A tyrosine on a loop near the start of a helix was the most distinctive residue of this site on a phosphoesterase from Candidatus Egerieicola. The binder was an antibody Fv, with heavy and light chains each numbered sequentially. All structures and binding effects here were computed, not measured, and may be mistaken.

Target sequence: MTEIVVFSDTHGRYDLVKKLVERHEKTAKLFLFCGDGYPQIQTLLTYHPNLPIRCVRGNCDPFECTWPVEDLVEVDGVKIFFTHGHAYQVGYGLEELEQTARDLGASIACYGHTHVRLEEYRQGLYLFNPGSVGRSRMGKNSYGVLELSDAGIFTRICDL

Starting design: VH: EVQLQQSGPELVKPGASVKISCKASGYTFSKFLINWVKQSPEKSLEWIGEMFPKRLKVTYNQNFKAKATLTVDQSSSTAYMQLKSLTSEDSAVYYCARAPPDMNEIDEDSEVVWGTGTTVTVSS VL: DIQMTQSPASLSASVGATVTITCRTSENIEINLAWYQQRQGKSPQLLVYAASRLADGVPSRFSGSGSGTQYSLKINSLQSEDVARYYCQHYDIFSSTFGGGTQLEIK

Predicted starting complex, target first:
Amino acid sequence: MTEIVVFSDTHGRYDLVKKLVERHEKTAKLFLFCGDGYPQIQTLLTYHPNLPIRCVRGNCDPFECTWPVEDLVEVDGVKIFFTHGHAYQVGYGLEELEQTARDLGASIACYGHTHVRLEEYRQGLYLFNPGSVGRSRMGKNSYGVLELSDAGIFTRICDL
Amino acid sequence: EVQLQQSGPELVKPGASVKISCKASGYTFSKFLINWVKQSPEKSLEWIGEMFPKRLKVTYNQNFKAKATLTVDQSSSTAYMQLKSLTSEDSAVYYCARAPPDMNEIDEDSEVVWGTGTTVTVSS
Amino acid sequence: DIQMTQSPASLSASVGATVTITCRTSENIEINLAWYQQRQGKSPQLLVYAASRLADGVPSRFSGSGSGTQYSLKINSLQSEDVARYYCQHYDIFSSTFGGGTQLEIK
């Protein structure tokens, strides 16, 4: 069983980034950051320089942020597409995100931007929004966990 | 040239409804948001809501949800706002405005453009 | 909801001067701030978006800056055509809020 932590939209709350990372740093194979939190990730990497993390740029990230708009990773044969989502207009529907993920052969598409958690399965594709670490618009602040095993893909959203 | 031509001024009685039109030209209508904004006589601006014609998705300011209804006619590239149950507090200039879905990714072809404005006067 | 406090409410300055208008927000809005110019009897026009990016066709004497909860619009080498009302705007995919506006006059 392989654990991947997915989080997004920190909006100044380094304290909550620290909390989620400390919960998972000894068990997670990889952290995926879906954007809008460049300053908090810079701080995180000062204290955790070897953290296995991949980051994409959100629409609120400063222009000096050099992260790509989107990325595709493969873990245990599972392709995971992740992006902040602003480039795919996810606030207005998931159709473009879904199509792009399918075109790339992804089994999981992770996004942020809306600050609203989502776990959804559509015809072989998991759509996953971990919610906002810093400014949730639905319930508590949150992050996500992906668990990959021979039994398949399991997703969950964790309160902060 | 991107233009949003709004319908002319309206003088209406309290309790009536009005429907303001916003005819878009010079761009692909379905690809951009249409926002509606109220400008009071005191010159304050209030966002009323937005319509995304591509998805027929409407989002309202909660303060206007019972007051305004936003619609579009895609074939004529025209957005509409209906205001109902008018009172003197609704007397204002109303603007439509084209905006890209992501305001932080503007280029020369996706700039914000405001309509010509429609004055609504609710008589006593 | 995010509250926007724009200051000053009015200002008067000579041609050639440098003026600064400020906008304070009740919470961190990062770069999601725009500035608009509205000349007398006209519709607003976008000057600045993403806090610091000039809209196409806007003269370089205009500049935006700020992050977090405090933002500024600066006009260098003020010209008579800059007489207008100026507004800041917070935007996101959920809502939009405008500042109260600043009336700029030439003395």

In the starting model, heavy Leu33, Glu50 and Phe52 surrounded that tyrosine, target Tyr92, while heavy Lys54 and Arg55 reached the acidic helix beside it. The light chain met target His11, Cys60, Phe63 and the loops bearing His113 and Arg135. Each candidate was compared with the reference, the best design up to that point.

## Candidate 1

Heavy L33N + E105L was, by prediction, a loss for binding. Leu33 had packed against target Tyr92, and Glu105 in CDR-H3 had formed a salt bridge with target Arg57. The changes put a polar group beside an aromatic ring and removed a charge partner. No reliable binding arrangement emerged, and either could have been responsible.

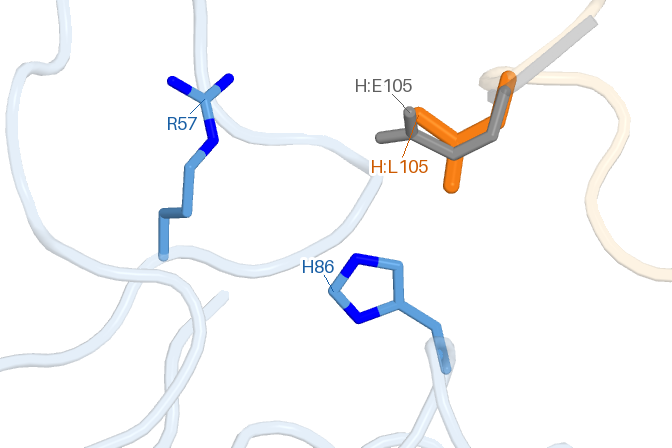
Heavy E105L near target Arg57 and His86, with the old side chain gray, the new one orange and target residues blue. In every panel, a dashed line is a polar contact in that particular model; the description keeps to bonds found in a majority of the models.

## Candidate 2

Light I31Q + S52Y was likely, relative to the reference, to be detrimental to binding. Ile31 in CDR-L1 had rested on target Cys60, whereas glutamine found no lasting partner. Neither residue at light position 52 engaged the target steadily, and the salt bridge from heavy Glu105 to target Arg57 disappeared. Loss of nonpolar packing on the cysteine was a plausible cause.

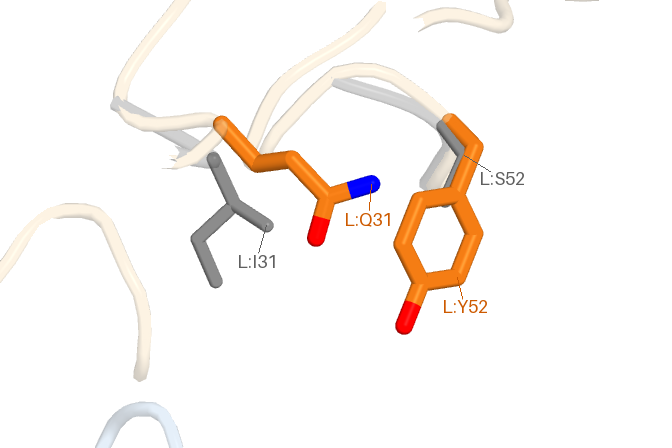
Light I31Q + S52Y, with the old binder laid onto the new pose and no target residue close enough to draw.

## Candidate 3

This candidate carried heavy R55S + light I31E and was predicted to underperform the reference by a wide margin. Arg55 in CDR-H2 had hydrogen-bonded to the backbone of target Tyr92 and paired with Glu95 and Glu96. Serine lacked that reach and charge, while glutamate put a charge where Ile31 had covered target Cys60. The complex could not be modelled with confidence, so these explanations remained tentative.

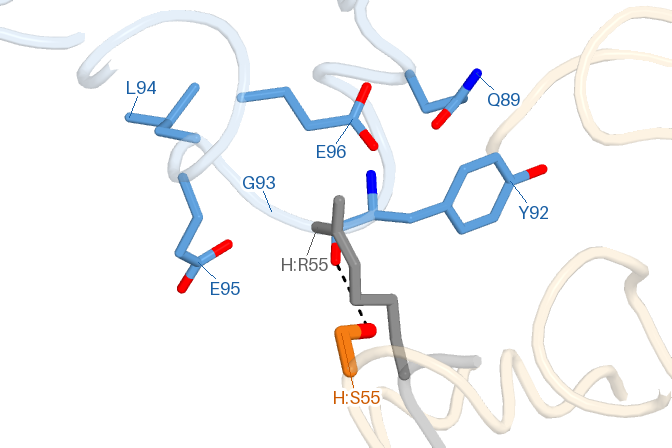
Heavy R55S beside target Tyr92, Glu95 and Glu96.

## Candidate 4

For heavy F52N + E105P, the predicted binding outlook was strongly negative. Phe52 had lain against target Gln89 and Tyr92, offering a broad surface that asparagine could not supply. Proline removed the charge that had paired with target Arg57 and may have constrained CDR-H3. No dependable pose was found, and the two effects could not be separated.

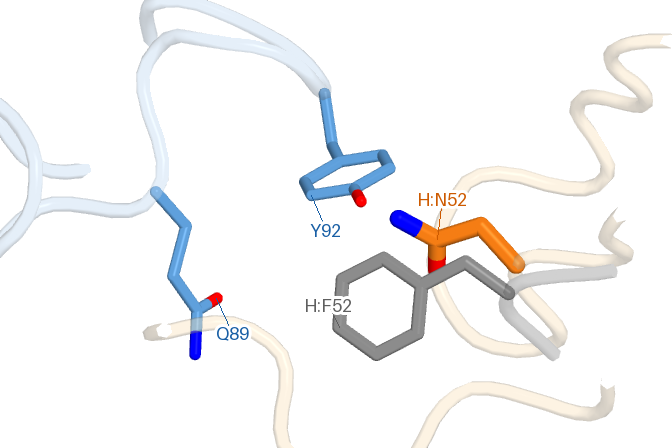
Heavy F52N, laid onto the earlier design's pose, with target Gln89 and Tyr92.

## Candidate 5

Light I93L gave a better binder in the model. Ile93 in CDR-L3 had packed on target His113 and Thr114; leucine kept these contacts and also reached Gly91 and Tyr92. Light Ala50 came against target Phe63, while light Phe94 left target Thr114. Leucine is the same size as isoleucine but branches farther from the backbone, which probably suited the space between the target loops. This candidate became the reference.

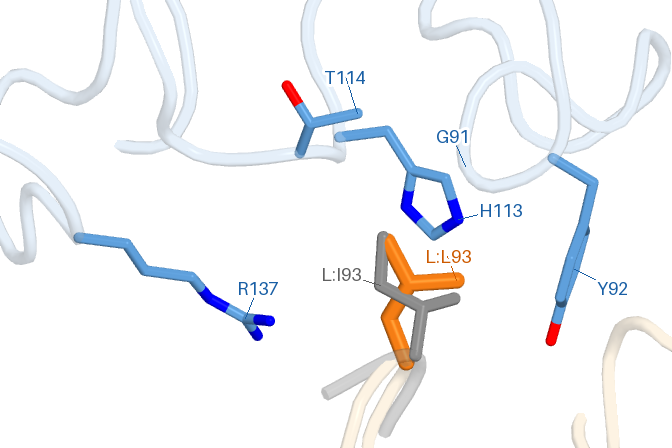
Light I93L among target Gly91, Tyr92, His113 and Thr114.

## Candidate 6

Calculations indicated that heavy F32L + D102E favored complex formation. Asp102 had only grazed target Asn59 and His86, but glutamate, longer by a methylene group, packed on Asn59 and hydrogen-bonded to it. Heavy Glu105 gained a hydrogen bond to target His86, and light Ala50 left target Phe63. Heavy position 32 had no steady contact before or after, so added reach was the likelier explanation, though unproven. Both changes were carried forward.

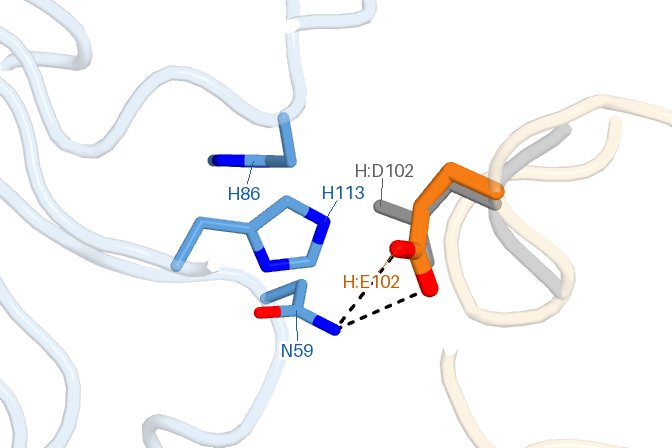
Heavy D102E near target Asn59, His86 and His113.

## Candidate 7

As modelled, light I31T + R53Y was a setback for binding. The smaller, more polar threonine lost the contact with target Cys60, and tyrosine only brushed target Phe63, against which Arg53 had packed. Heavy Glu102 shifted from target Asn59 to His86 and His113, and heavy Glu105 lost its hydrogen bond. Every replacement of Ile31 had been more polar and had fared worse, although none was tested alone.

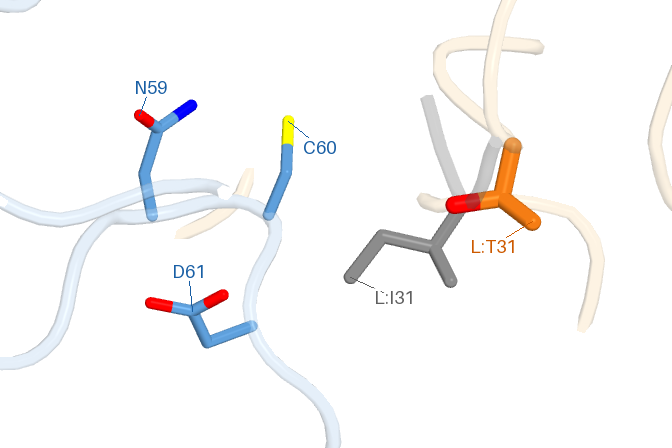
Light I31T beside target Asn59, Cys60 and Asp61.

## Candidate 8

Heavy K57T was expected to be neutral for binding relative to the reference. Lys57 had hydrogen-bonded to the backbone of target Gly91 and leaned on Tyr92, whereas threonine scarcely reached the tyrosine. The lysine's contacts apparently added little, perhaps because ordering a flexible side chain offsets its gains. The reference kept lysine.

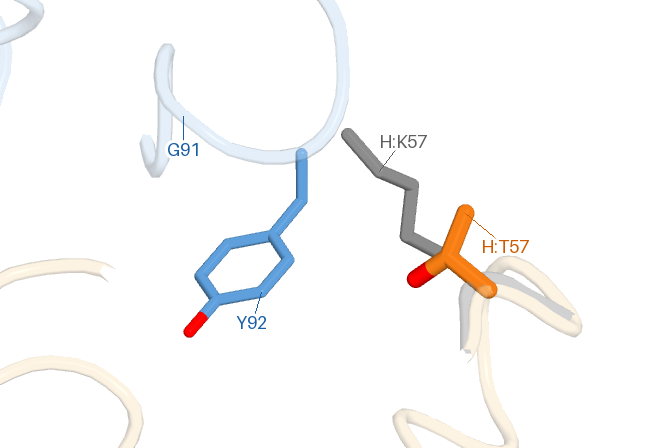
Heavy K57T next to target Gly91 and Tyr92.

## Candidate 9

The design bearing heavy E102T fell short of the reference in predicted binding. Threonine packed on target Asn59 and His86 but did not reproduce the glutamate's hydrogen bond to Asn59. This single change supported the reading that the position needed a long hydrogen-bond acceptor, since both aspartate and threonine are shorter.

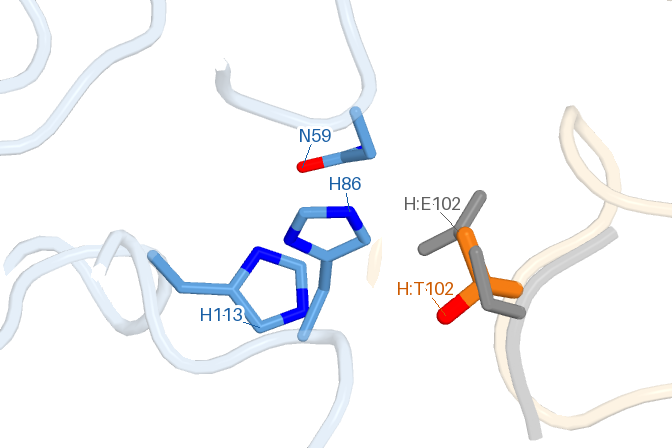
Heavy E102T near target Asn59, His86 and His113.

## Candidate 10

With light N28Y + D92T, the computed outlook for binding was negative. Asparagine and tyrosine at position 28 both made only glancing contact with target Arg135. The clearer difference lay in CDR-L3, where Asp92 had formed a salt bridge with target Arg137 and the uncharged threonine hardly met it. The missing charge pair was the more probable cause.

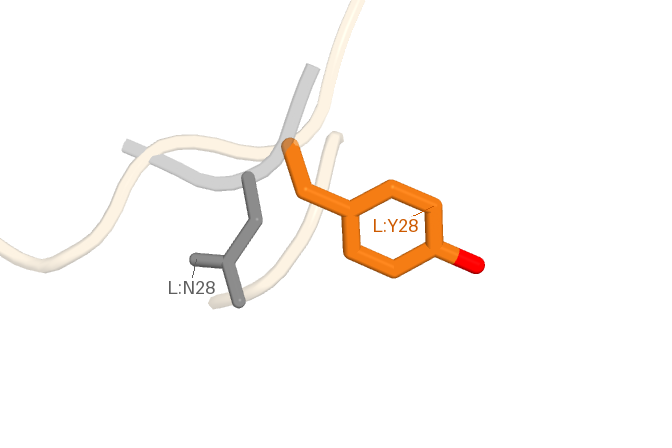
Light N28Y, with no target residue close enough to draw.

## Candidate 11

Heavy P101A + light L93I yielded a weaker predicted binder. Pro101 in CDR-H3 had packed on target Gln89, while alanine touched Tyr92 instead. Leu93 had covered target Gly91, Tyr92 and Thr114; isoleucine met Gly91 and His113, and neighboring light Phe94 also lost Tyr92. The result agreed with the earlier preference for leucine, though the alanine may have contributed.

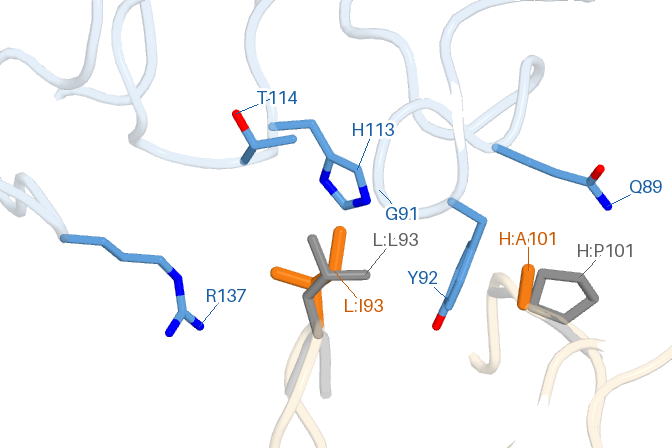
Light L93I and heavy P101A around target Gln89, Gly91, Tyr92, His113 and Thr114.

## Candidate 12

The calculations indicated that heavy E111P strongly disfavored complex formation. Neither residue at this position, late in CDR-H3, held any steady contact with the target. Yet heavy Glu102 lost its packing on target Asn59 and gained a hydrogen bond to His113, and heavy Glu105 released target His86. Proline restricts the backbone and lacks an amide hydrogen, so it may have distorted the loop that presented both glutamates.

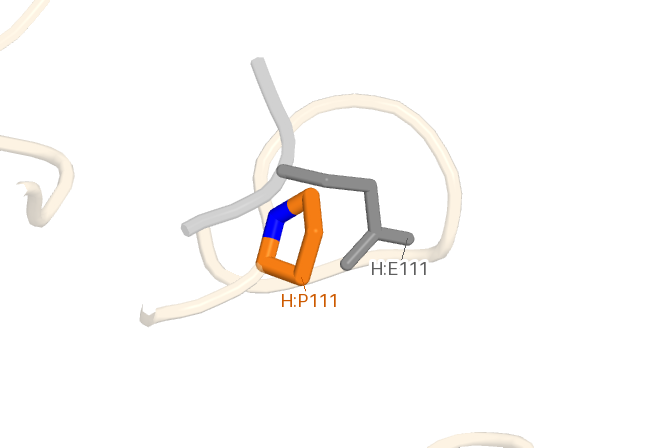
Heavy E111P, with no target residue near enough to be shown.

## Candidate 13

By prediction, heavy N104V + light L93I was a large loss for binding. Asn104 had hydrogen-bonded to the backbone of target Asn59, where valine could only pack. Isoleucine retained target Thr114 but not Gly91 or Tyr92. Heavy Glu102 again moved from target Asn59 toward His86 and His113, and heavy Glu105 lost its bond to His86. Disrupted polar contacts probably compounded the poorer fit of isoleucine.

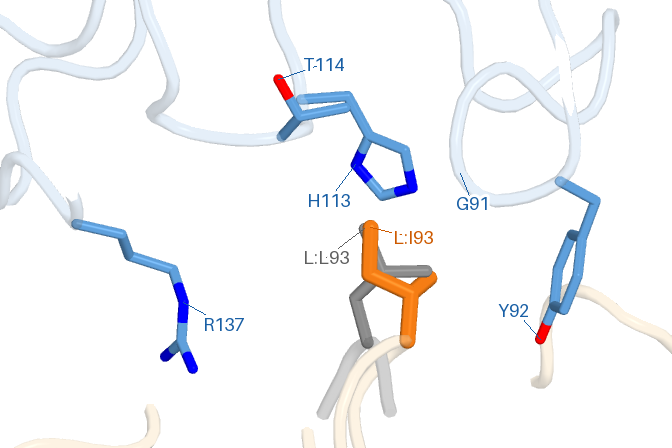
Light L93I with target Gly91, Tyr92, His113 and Thr114.

## Candidate 14

Heavy P101V + light S52T was likely to benefit binding relative to the reference. Valine kept the proline's contact with target Gln89 and added Tyr92, whereas alanine had reached only the tyrosine. Its branched nonpolar side chain seemed large enough to span both. Light Thr52 just brushed target Phe63, which serine had not steadily touched, and its share of the gain was unknown. The pair entered the reference.

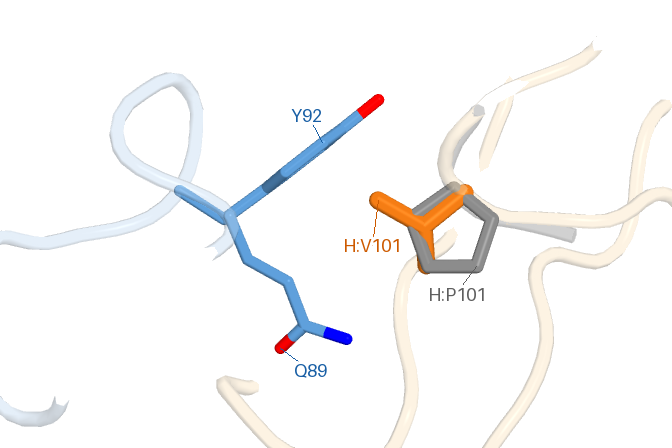
Heavy P101V against target Gln89 and Tyr92.

## Candidate 15

A binder carrying heavy R55H + light N28S roughly matched the reference in computed binding. Arg55 had packed on target Tyr92 and Glu95 and formed a salt bridge with Glu96; histidine kept only the Tyr92 contact. This suggested that covering the tyrosine mattered more than charge, a role the earlier serine was probably too small to fill. Light position 28 bonded to target Arg135 through its own backbone with either side chain. The reference was unchanged.

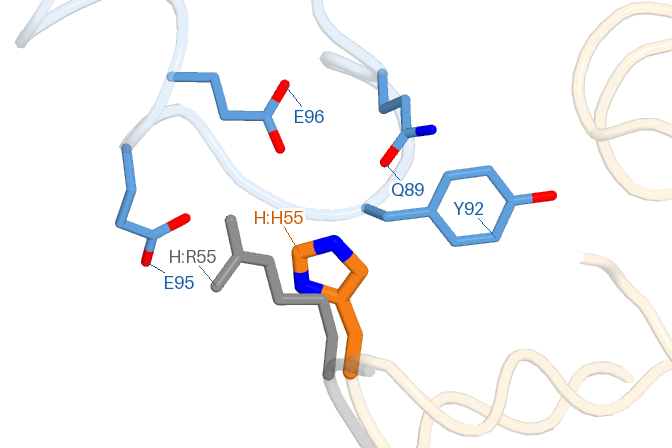
Heavy R55H near target Tyr92, Glu95 and Glu96.

## Candidate 16

The predicted outlook for heavy R55H + light F94Y was neutral. Histidine again held target Tyr92 while giving up Glu95 and Glu96. Light Tyr94 preserved the phenylalanine's packing on target Gly91 and Tyr92 and added a hydrogen bond to the Gly91 backbone. That bond brought no evident net gain, possibly because it replaced bonds to water. Neither change was kept.

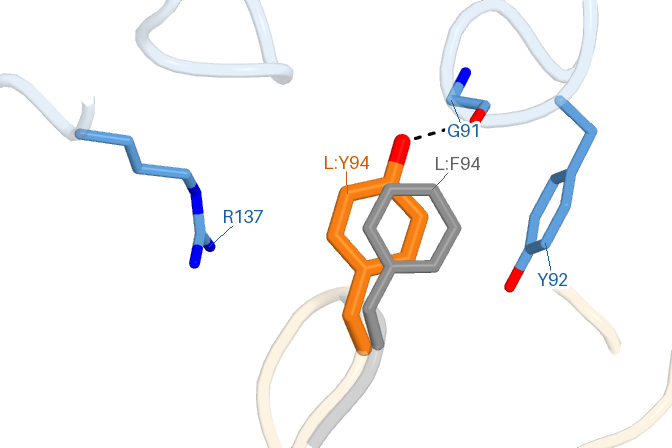
Light F94Y beside target Gly91, Tyr92 and Arg137.

## Candidate 17

Light N28D + T52Y produced essentially no change in predicted binding. Aspartate kept the backbone hydrogen bond to target Arg135 but formed no salt bridge with it. Tyrosine packed on target Phe63, which threonine had only skimmed, yet the contacts did not explain why this went unrewarded. The reference stood.

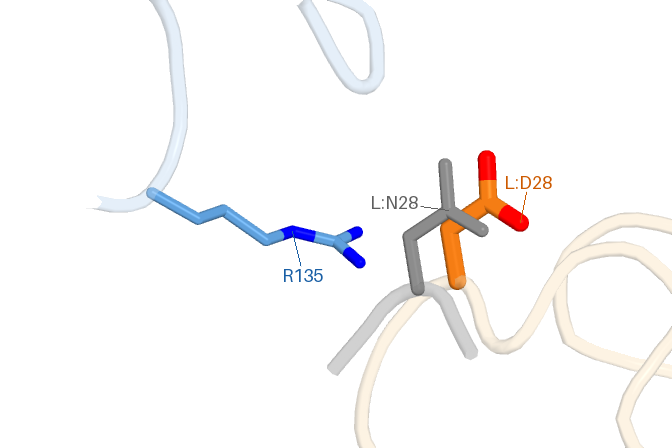
Light N28D next to target Arg135.

## The final design and its target

Candidate 14 was the best overall, combining heavy F32L + P101V + D102E with light S52T + I93L. It was predicted to bind far better than the starting design, with a confidently modelled interface.

Final design: VH: EVQLQQSGPELVKPGASVKISCKASGYTFSKLLINWVKQSPEKSLEWIGEMFPKRLKVTYNQNFKAKATLTVDQSSSTAYMQLKSLTSEDSAVYYCARAPVEMNEIDEDSEVVWGTGTTVTVSS VL: DIQMTQSPASLSASVGATVTITCRTSENIEINLAWYQQRQGKSPQLLVYAATRLADGVPSRFSGSGSGTQYSLKINSLQSEDVARYYCQHYDLFSSTFGGGTQLEIK

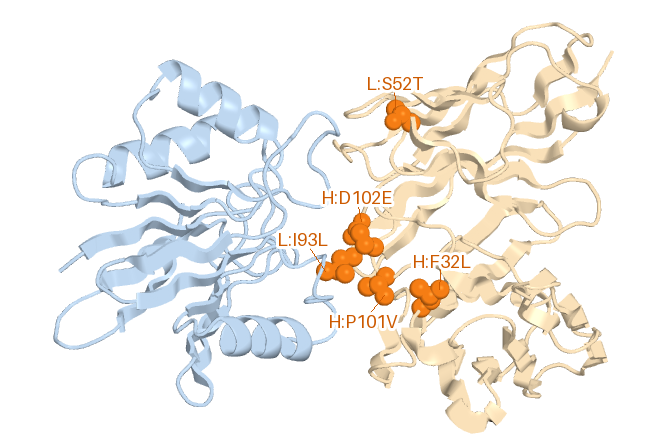
The final complex, with the target pale blue, the binder pale orange and side chains that differ from the start as orange spheres.

The predictions favored enclosing target Tyr92 and its neighbors Gln89 and Gly91 with nonpolar side chains: heavy Leu33, Phe52 and Val101, light Leu93, and an aromatic ring at light 94. Heavy Glu50 supplied a hydrogen bond to the tyrosine, and heavy 55 accepted either arginine or histidine against it. Around target Asn59 and His86, the preference was for polar groups with sufficient reach, namely heavy Glu102, Asn104 and Glu105. The favored designs also kept light Ile31 on target Cys60, light Arg53 on target Phe63 and acidic light Asp92 opposite target Arg137. Heavy 57 and light 28 and 52 appeared more tolerant.

The clearest changes to avoid, each evaluated alone, were proline at heavy 111, threonine at heavy 102 and isoleucine in place of leucine at light 93. With less certainty, because the changes came in pairs, the predictions also disfavored small polar residues at heavy 33, 52 and 55, polar residues at light 31, loss of the charge at light 92, and nonpolar replacements at heavy 104 and 105.